The target is a GNAT family acetyltransferase from Maritimibacter, or possibly one domain of it. Its site is a largely helical, arginine-rich surface with loops at the edge. All structures and binding effects described here are computed, and none has been measured.

Target sequence: MRVTRARPWETTVLARILWDFGGEAAWLPRVRTRTEEARLIRRMVRRGWVHVARRGARVVGFIAAGEGEIHALYLLPEARGQGIGQALIAHAQARSPRLGLWAHAANHPARRFYAAAGFRPVSVGASNDERLTEIRFEWEGAA

The starting design is a 65-residue minibinder: MTHKELIKKFKGSKALRKMVKKLKKMGFSDEKLLEIADKLNAKGEKMTPEEFLILLIVTEILFPD

At the outset, binder helix 3 lies against target Thr12, Val13, Arg34 and Thr35. Its Asp30 forms a salt bridge with target Arg39, and its Asp38 with target Arg16 and Arg34. Binder helices 1 and 4 meet target Trp9, while the binder's C-terminal loop extends to target Arg42 and Arg46. Each round changes the binder and is compared with the best design so far, which is replaced only when a variant comes out ahead.

In round 1, Asp65→Glu leaves predicted affinity about the same and is not kept. The aspartate at the binder's C-terminus forms salt bridges with target Arg42 and Arg46, whereas the longer glutamate finds no lasting partner. This suggests that these terminal bridges contribute little in the starting design.

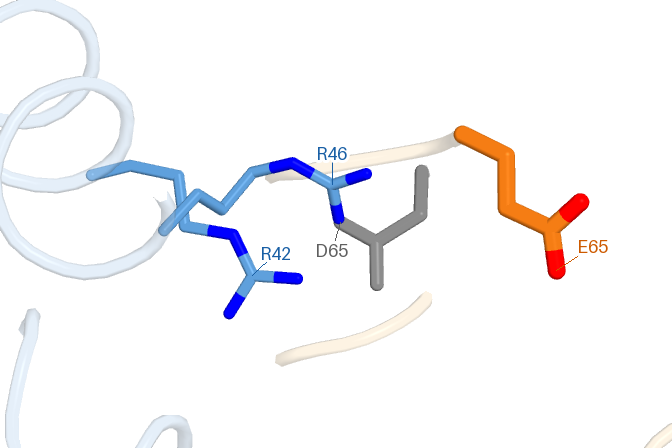
Asp65→Glu, with the old side chain in gray, the new one in orange, and target Arg42 and Arg46 in blue. The close-ups each come from a single predicted structure, whose polar contacts are dashed; only those that persist from model to model count as bonds in the text.

Round 2 combines Phe63→Asn and Asp65→Asn, and the modelled interaction gets weaker. In the binder's terminal loop, Phe63 had rested against target Thr11, Thr12, Ala38, Arg39 and Arg42. The variant loses both this ring and a negative charge, and it cannot be placed reliably on the target.

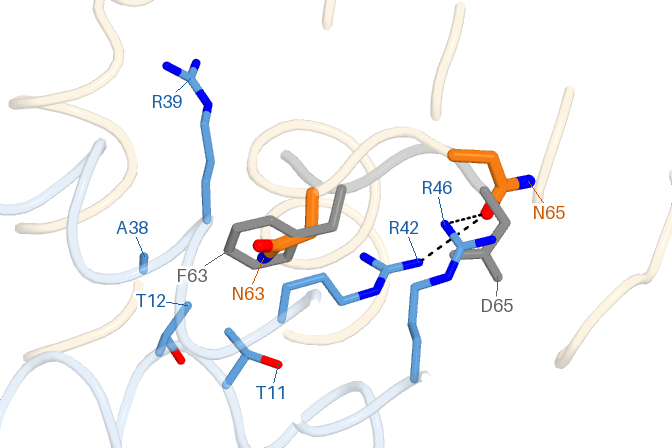
Phe63→Asn and Asp65→Asn, with target Thr11, Thr12, Ala38, Arg39, Arg42 and Arg46.

Phe63→Asn alone, in round 3, is strongly disfavored by the calculation. Again no dependable binding arrangement emerges. A small polar amide probably cannot replace a ring that covers target Ala38 and the neighboring threonines and arginines. The contacts do not explain why the preceding double change costs less.

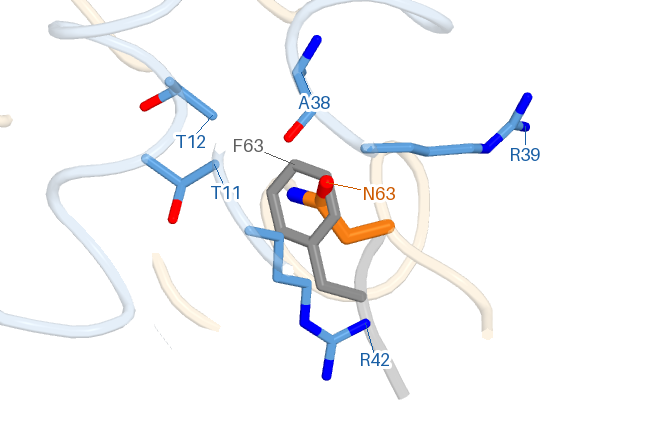
Phe63→Asn among target Thr11, Thr12, Ala38, Arg39 and Arg42.

With Lys4→Glu in round 4, predicted affinity is much higher. The lysine in binder helix 1 had no steady partner, but glutamate forms a salt bridge with target Arg7, and binder Asp38 adds packing against target Arg16. Reversing the charge plausibly turns repulsion from a basic surface into attraction. Glu4 is carried forward.

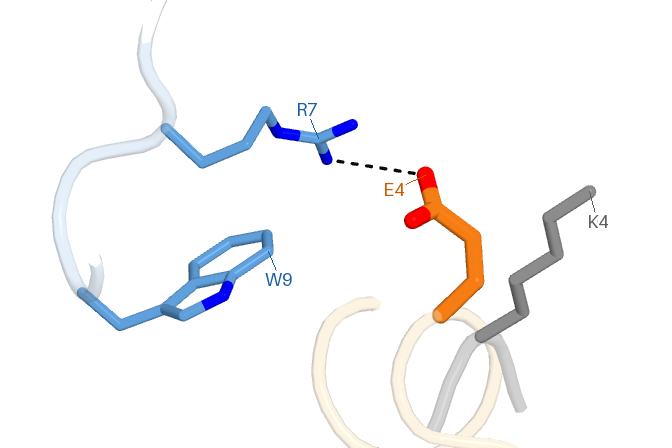
Lys4→Glu beside target Arg7 and Trp9.

Round 5 introduces Ile7→Tyr and Thr59→Phe, and the modelled interaction gets stronger. The old residues, in binder helices 1 and 4, each touched target Trp9. Both rings keep that contact and reach target Pro8, and Phe59 also meets target Arg42, while binder Leu56 and Phe63 lose touch with target Trp9 and Thr12, respectively. Broader aromatic coverage may account for the gain, though neither change can be credited alone. Both are kept.

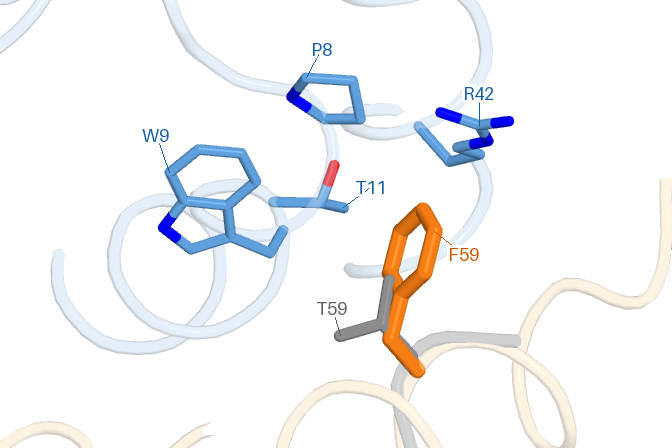
Thr59→Phe with target Pro8, Trp9, Thr11 and Arg42.

Lys39→Asn comes out behind in the prediction in round 6. Neither side chain at this position in binder helix 3 engages the target, and the added packing of binder Glu4 on target Arg7 and binder Leu55 on target Trp9 does not explain the loss. Asparagine's lower tendency to form helices is one possible cause.

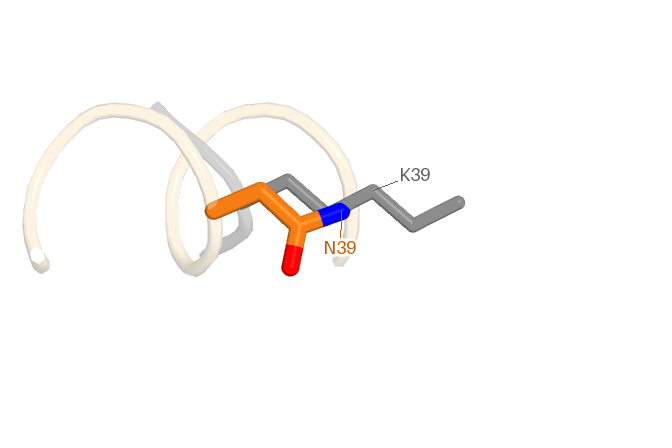
Lys39→Asn, with no target residue near enough to draw.

In round 7, Asp30→Lys with Phe63→Tyr is predicted to impair binding severely. Lys30 gives up the salt bridge to target Arg39 and only grazes target Thr35. Tyr63 keeps target Ala38 but exchanges Thr11, Arg39 and Arg42 for Thr12 and Thr35. The binder shifts, and its Leu34 leaves target Thr35. Charge repulsion and the added hydroxyl could each contribute.

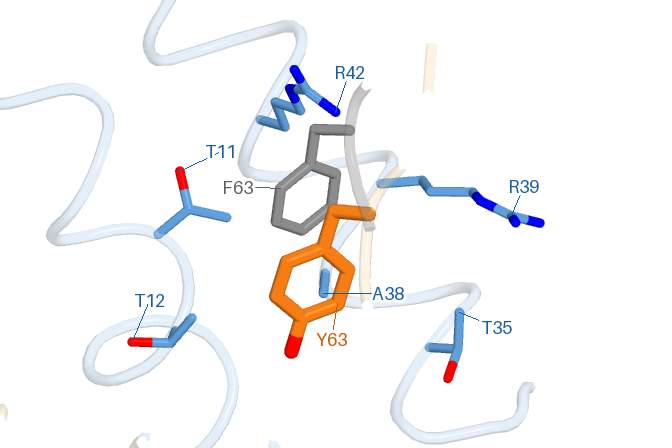
Phe63→Tyr amid target Thr11, Thr12, Thr35, Ala38, Arg39 and Arg42.

Round 8 makes the change Glu31→Thr, and predicted affinity is lower. In the best design so far, this helix 3 glutamate hydrogen-bonds to both the backbone and the side chain of target Thr35. Threonine hardly touches that residue and is probably too short to make the same bonds.

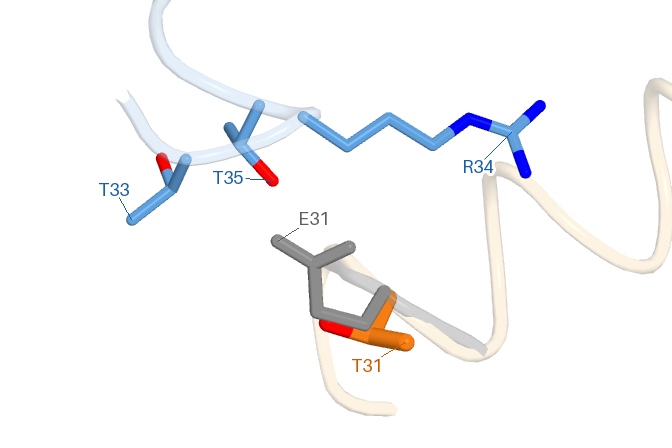
Glu31→Thr next to target Thr33, Arg34 and Thr35.

Phe63→Trp, in round 9, makes the modelled interaction much weaker. Tryptophan retains target Thr11, Ala38 and Arg42 and adds Thr12, but loses Arg39. Binder Asp30 also loses its bridge to target Arg39, and binder Phe59 leaves target Arg42, although binder Leu55 gains target Trp9. The larger ring seems to disturb the arrangement around these arginines, so aromatic character alone appears insufficient.

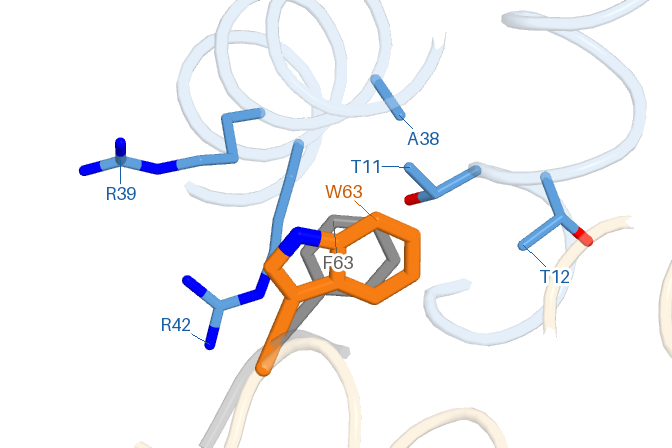
Phe63→Trp with target Thr11, Thr12, Ala38, Arg39 and Arg42.

In round 10, Glu45→Asp falls far behind in the prediction. From the loop after binder helix 3, glutamate lies against target Ala57. Aspartate holds no steady contact, and the binder sits differently on the target. Since the charge is unchanged, reach is the likely issue.

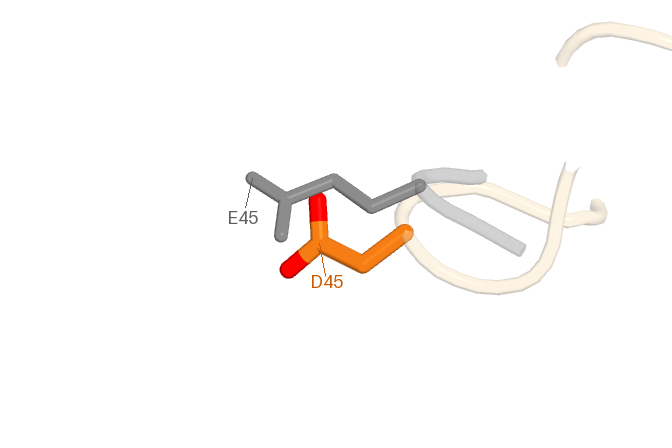
Glu45→Asp, with the old binder laid onto the new pose and no target residue close enough to show.

Asn41→Thr gives a much lower predicted affinity in round 11. The asparagine in binder helix 3 hydrogen-bonds to target Thr12 and packs against Val13, while threonine only brushes them. A new backbone hydrogen bond from binder Leu62 to target Arg39 and packing of binder Phe63 on target Thr12 do not compensate. The shorter, branched side chain presumably cannot place its polar group where the amide sat.

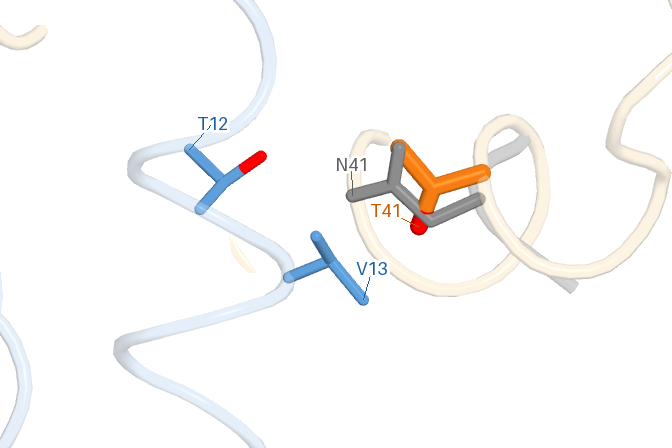
Asn41→Thr facing target Thr12 and Val13.

Round 12 pairs Tyr7→Val with Asp65→Glu, a combination the calculation strongly disfavors. Valine still touches target Trp9 but no longer Pro8. Binder position 65 trades a salt bridge and a backbone hydrogen bond with target Arg46 for a backbone hydrogen bond to target Arg42. The neutral result of round 1 points toward the lost tyrosine as the cause, but that comparison used a different background.

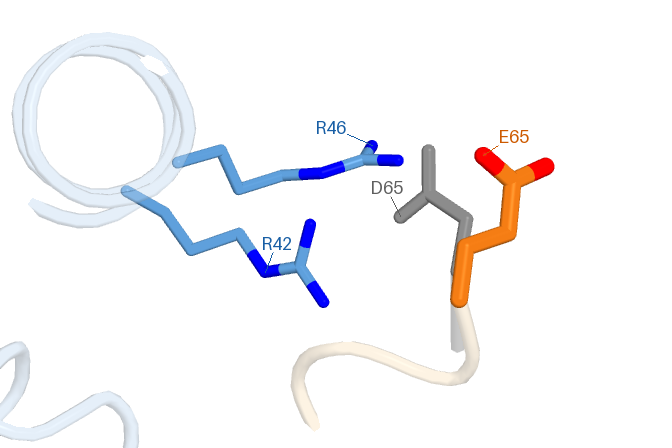
Asp65→Glu near target Arg42 and Arg46.

With Leu62→Tyr and Asp65→Trp in round 13, the modelled interaction gets far weaker. Position 62, in binder helix 4, makes only marginal contact either way. Trp65 lies against target Arg42 and gives up the bonds to Arg46. Elsewhere, binder Asp30 loses its bridge to target Arg39, and both it and binder Leu34 leave target Thr35. These losses may outweigh new contacts from binder Leu55 to target Trp9 and from the binder's Phe63 backbone to target Arg42.

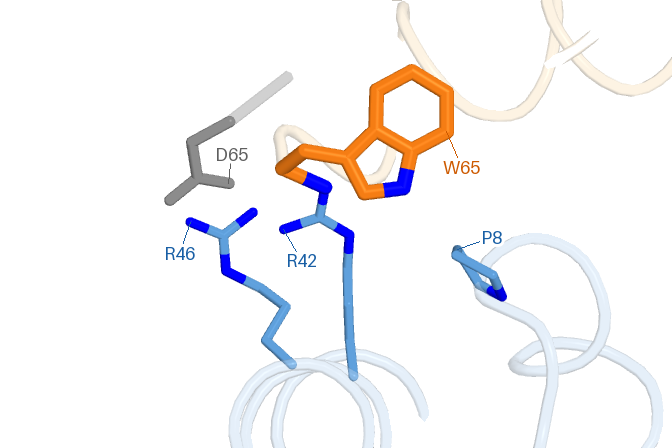
Asp65→Trp with target Pro8, Arg42 and Arg46.

Ile57→Ala, in round 14, is predicted to improve binding. Neither residue at this position in binder helix 4 has a steady target contact, so the effect appears indirect. Binder His3 now meets target Trp9, binder Phe59 adds target Thr11, and binder Glu45 hydrogen-bonds to the backbone of target Ala57, while binder Tyr7 leaves target Pro8. A small, helix-friendly residue may let the binder settle differently. The change is carried forward.

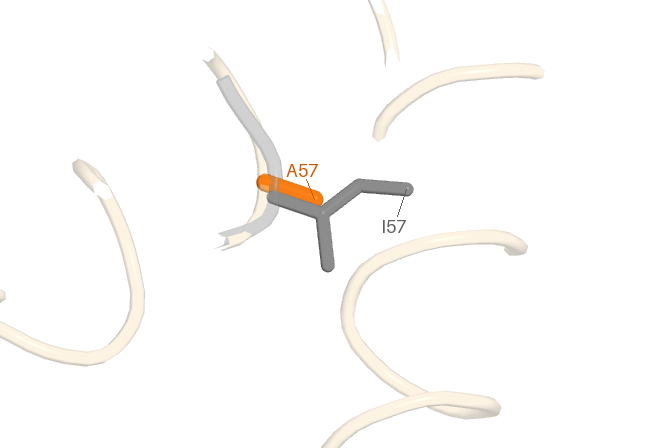
Ile57→Ala in the binder, with no target residue within drawing range.

Round 15 combines Glu45→Phe and Phe63→Tyr, and predicted affinity is far lower. No reliable complex is obtained, so the new contacts are unknown. Phenylalanine cannot make glutamate's side-chain hydrogen bond to target Ala57, and tyrosine brings a hydroxyl to the ring that lay against target Ala38. Either could be responsible.

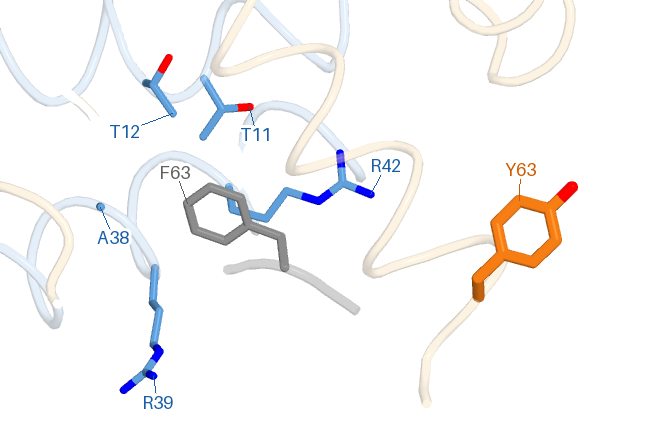
Phe63→Tyr, with the variant laid onto the earlier design's pose beside target Thr11, Thr12, Ala38, Arg39 and Arg42.

In round 16, Leu34→Asp is heavily disfavored by the calculation. The leucine in binder helix 3 packs against target Arg34 and Thr35, whereas the variant's placement is uncertain. Despite the nearby arginine, this position seems to need a well-fitted nonpolar group more than a negative charge.

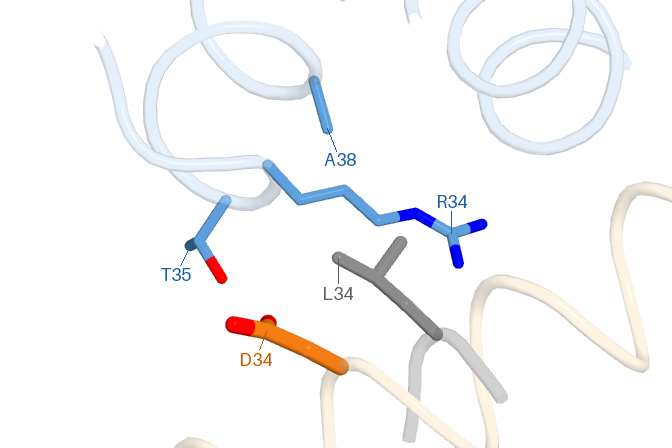
Leu34→Asp, with the variant overlaid on the earlier design's pose near target Arg34, Thr35 and Ala38.

Asn41→Met weakens the modelled interaction in round 17. Methionine touches target Trp9, Glu10 and Val13 but forfeits the hydrogen bond to Thr12. Binder Glu45 loses its bond to target Ala57 and binder Phe59 leaves target Thr11, while binder Leu34 and Leu55 gain target Thr12 and Trp9, respectively. The extra packing apparently does not replace the amide's polar contact.

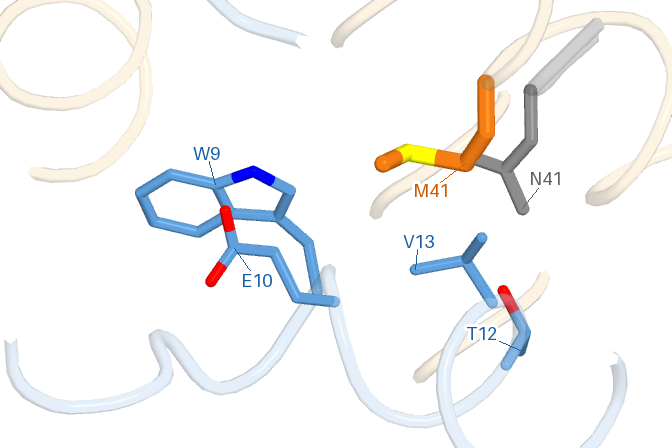
Asn41→Met among target Trp9, Glu10, Thr12 and Val13.

In round 18, Leu34→Ile comes out far behind in the prediction. Isoleucine still meets target Arg34 and Thr35, but binder Asp38 loses its salt bridge to target Arg16. Branching closer to the backbone may perturb helix 3, although the contacts only partly explain so large an effect.

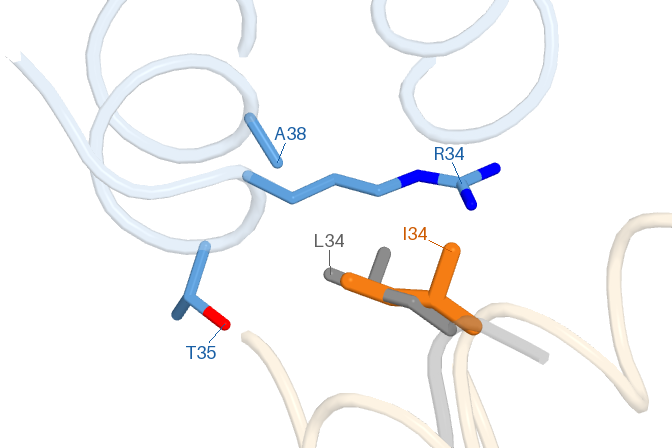
Leu34→Ile against target Arg34, Thr35 and Ala38.

The best design overall is that of round 14, which carries Lys4→Glu, Ile7→Tyr, Ile57→Ala and Thr59→Phe. Its predicted affinity is much higher than that of the starting design, and its interface is modelled with confidence.

Final sequence: MTHEELYKKFKGSKALRKMVKKLKKMGFSDEKLLEIADKLNAKGEKMTPEEFLILLAVFEILFPD

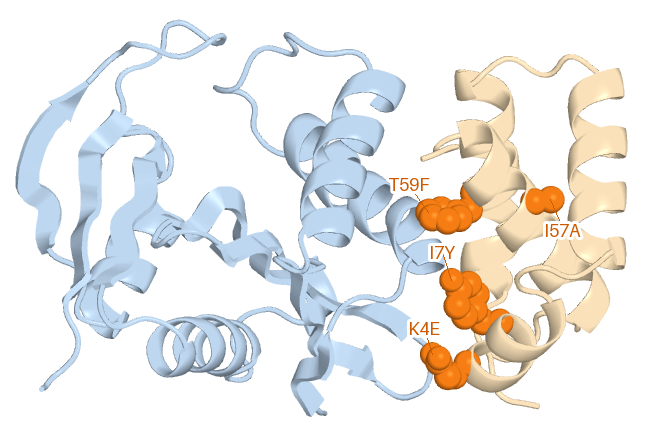
The final complex, with the target in pale blue, the binder in pale orange and the side chains that differ from the start as orange spheres.

The predictions favor a binder that pairs acidic side chains with the target's arginines and covers the nonpolar surface between them. Binder Glu4 meets target Arg7, Asp30 meets target Arg39, and Asp38 meets target Arg16 and Arg34. Target Trp9 is surrounded by binder His3, Tyr7, Phe52, Leu56 and Phe59, with the rings at 7 and 59 favored as a pair. Away from the interface, alanine is preferred to isoleucine at binder position 57, and lysine to asparagine at 39.

Elsewhere on the binder, the calculation favors a close fit: phenylalanine at 63, leucine at 34, a hydrogen-bonding asparagine at 41, and the reach of glutamate at 31 and 45. Either acid is tolerated at 65, at least in the starting design. The predictions argue against a positive charge near target Arg7, a small polar or oversized residue at binder position 63, and assuming that similar side chains are interchangeable, since Leu34→Ile and Glu45→Asp each carry a large computed penalty.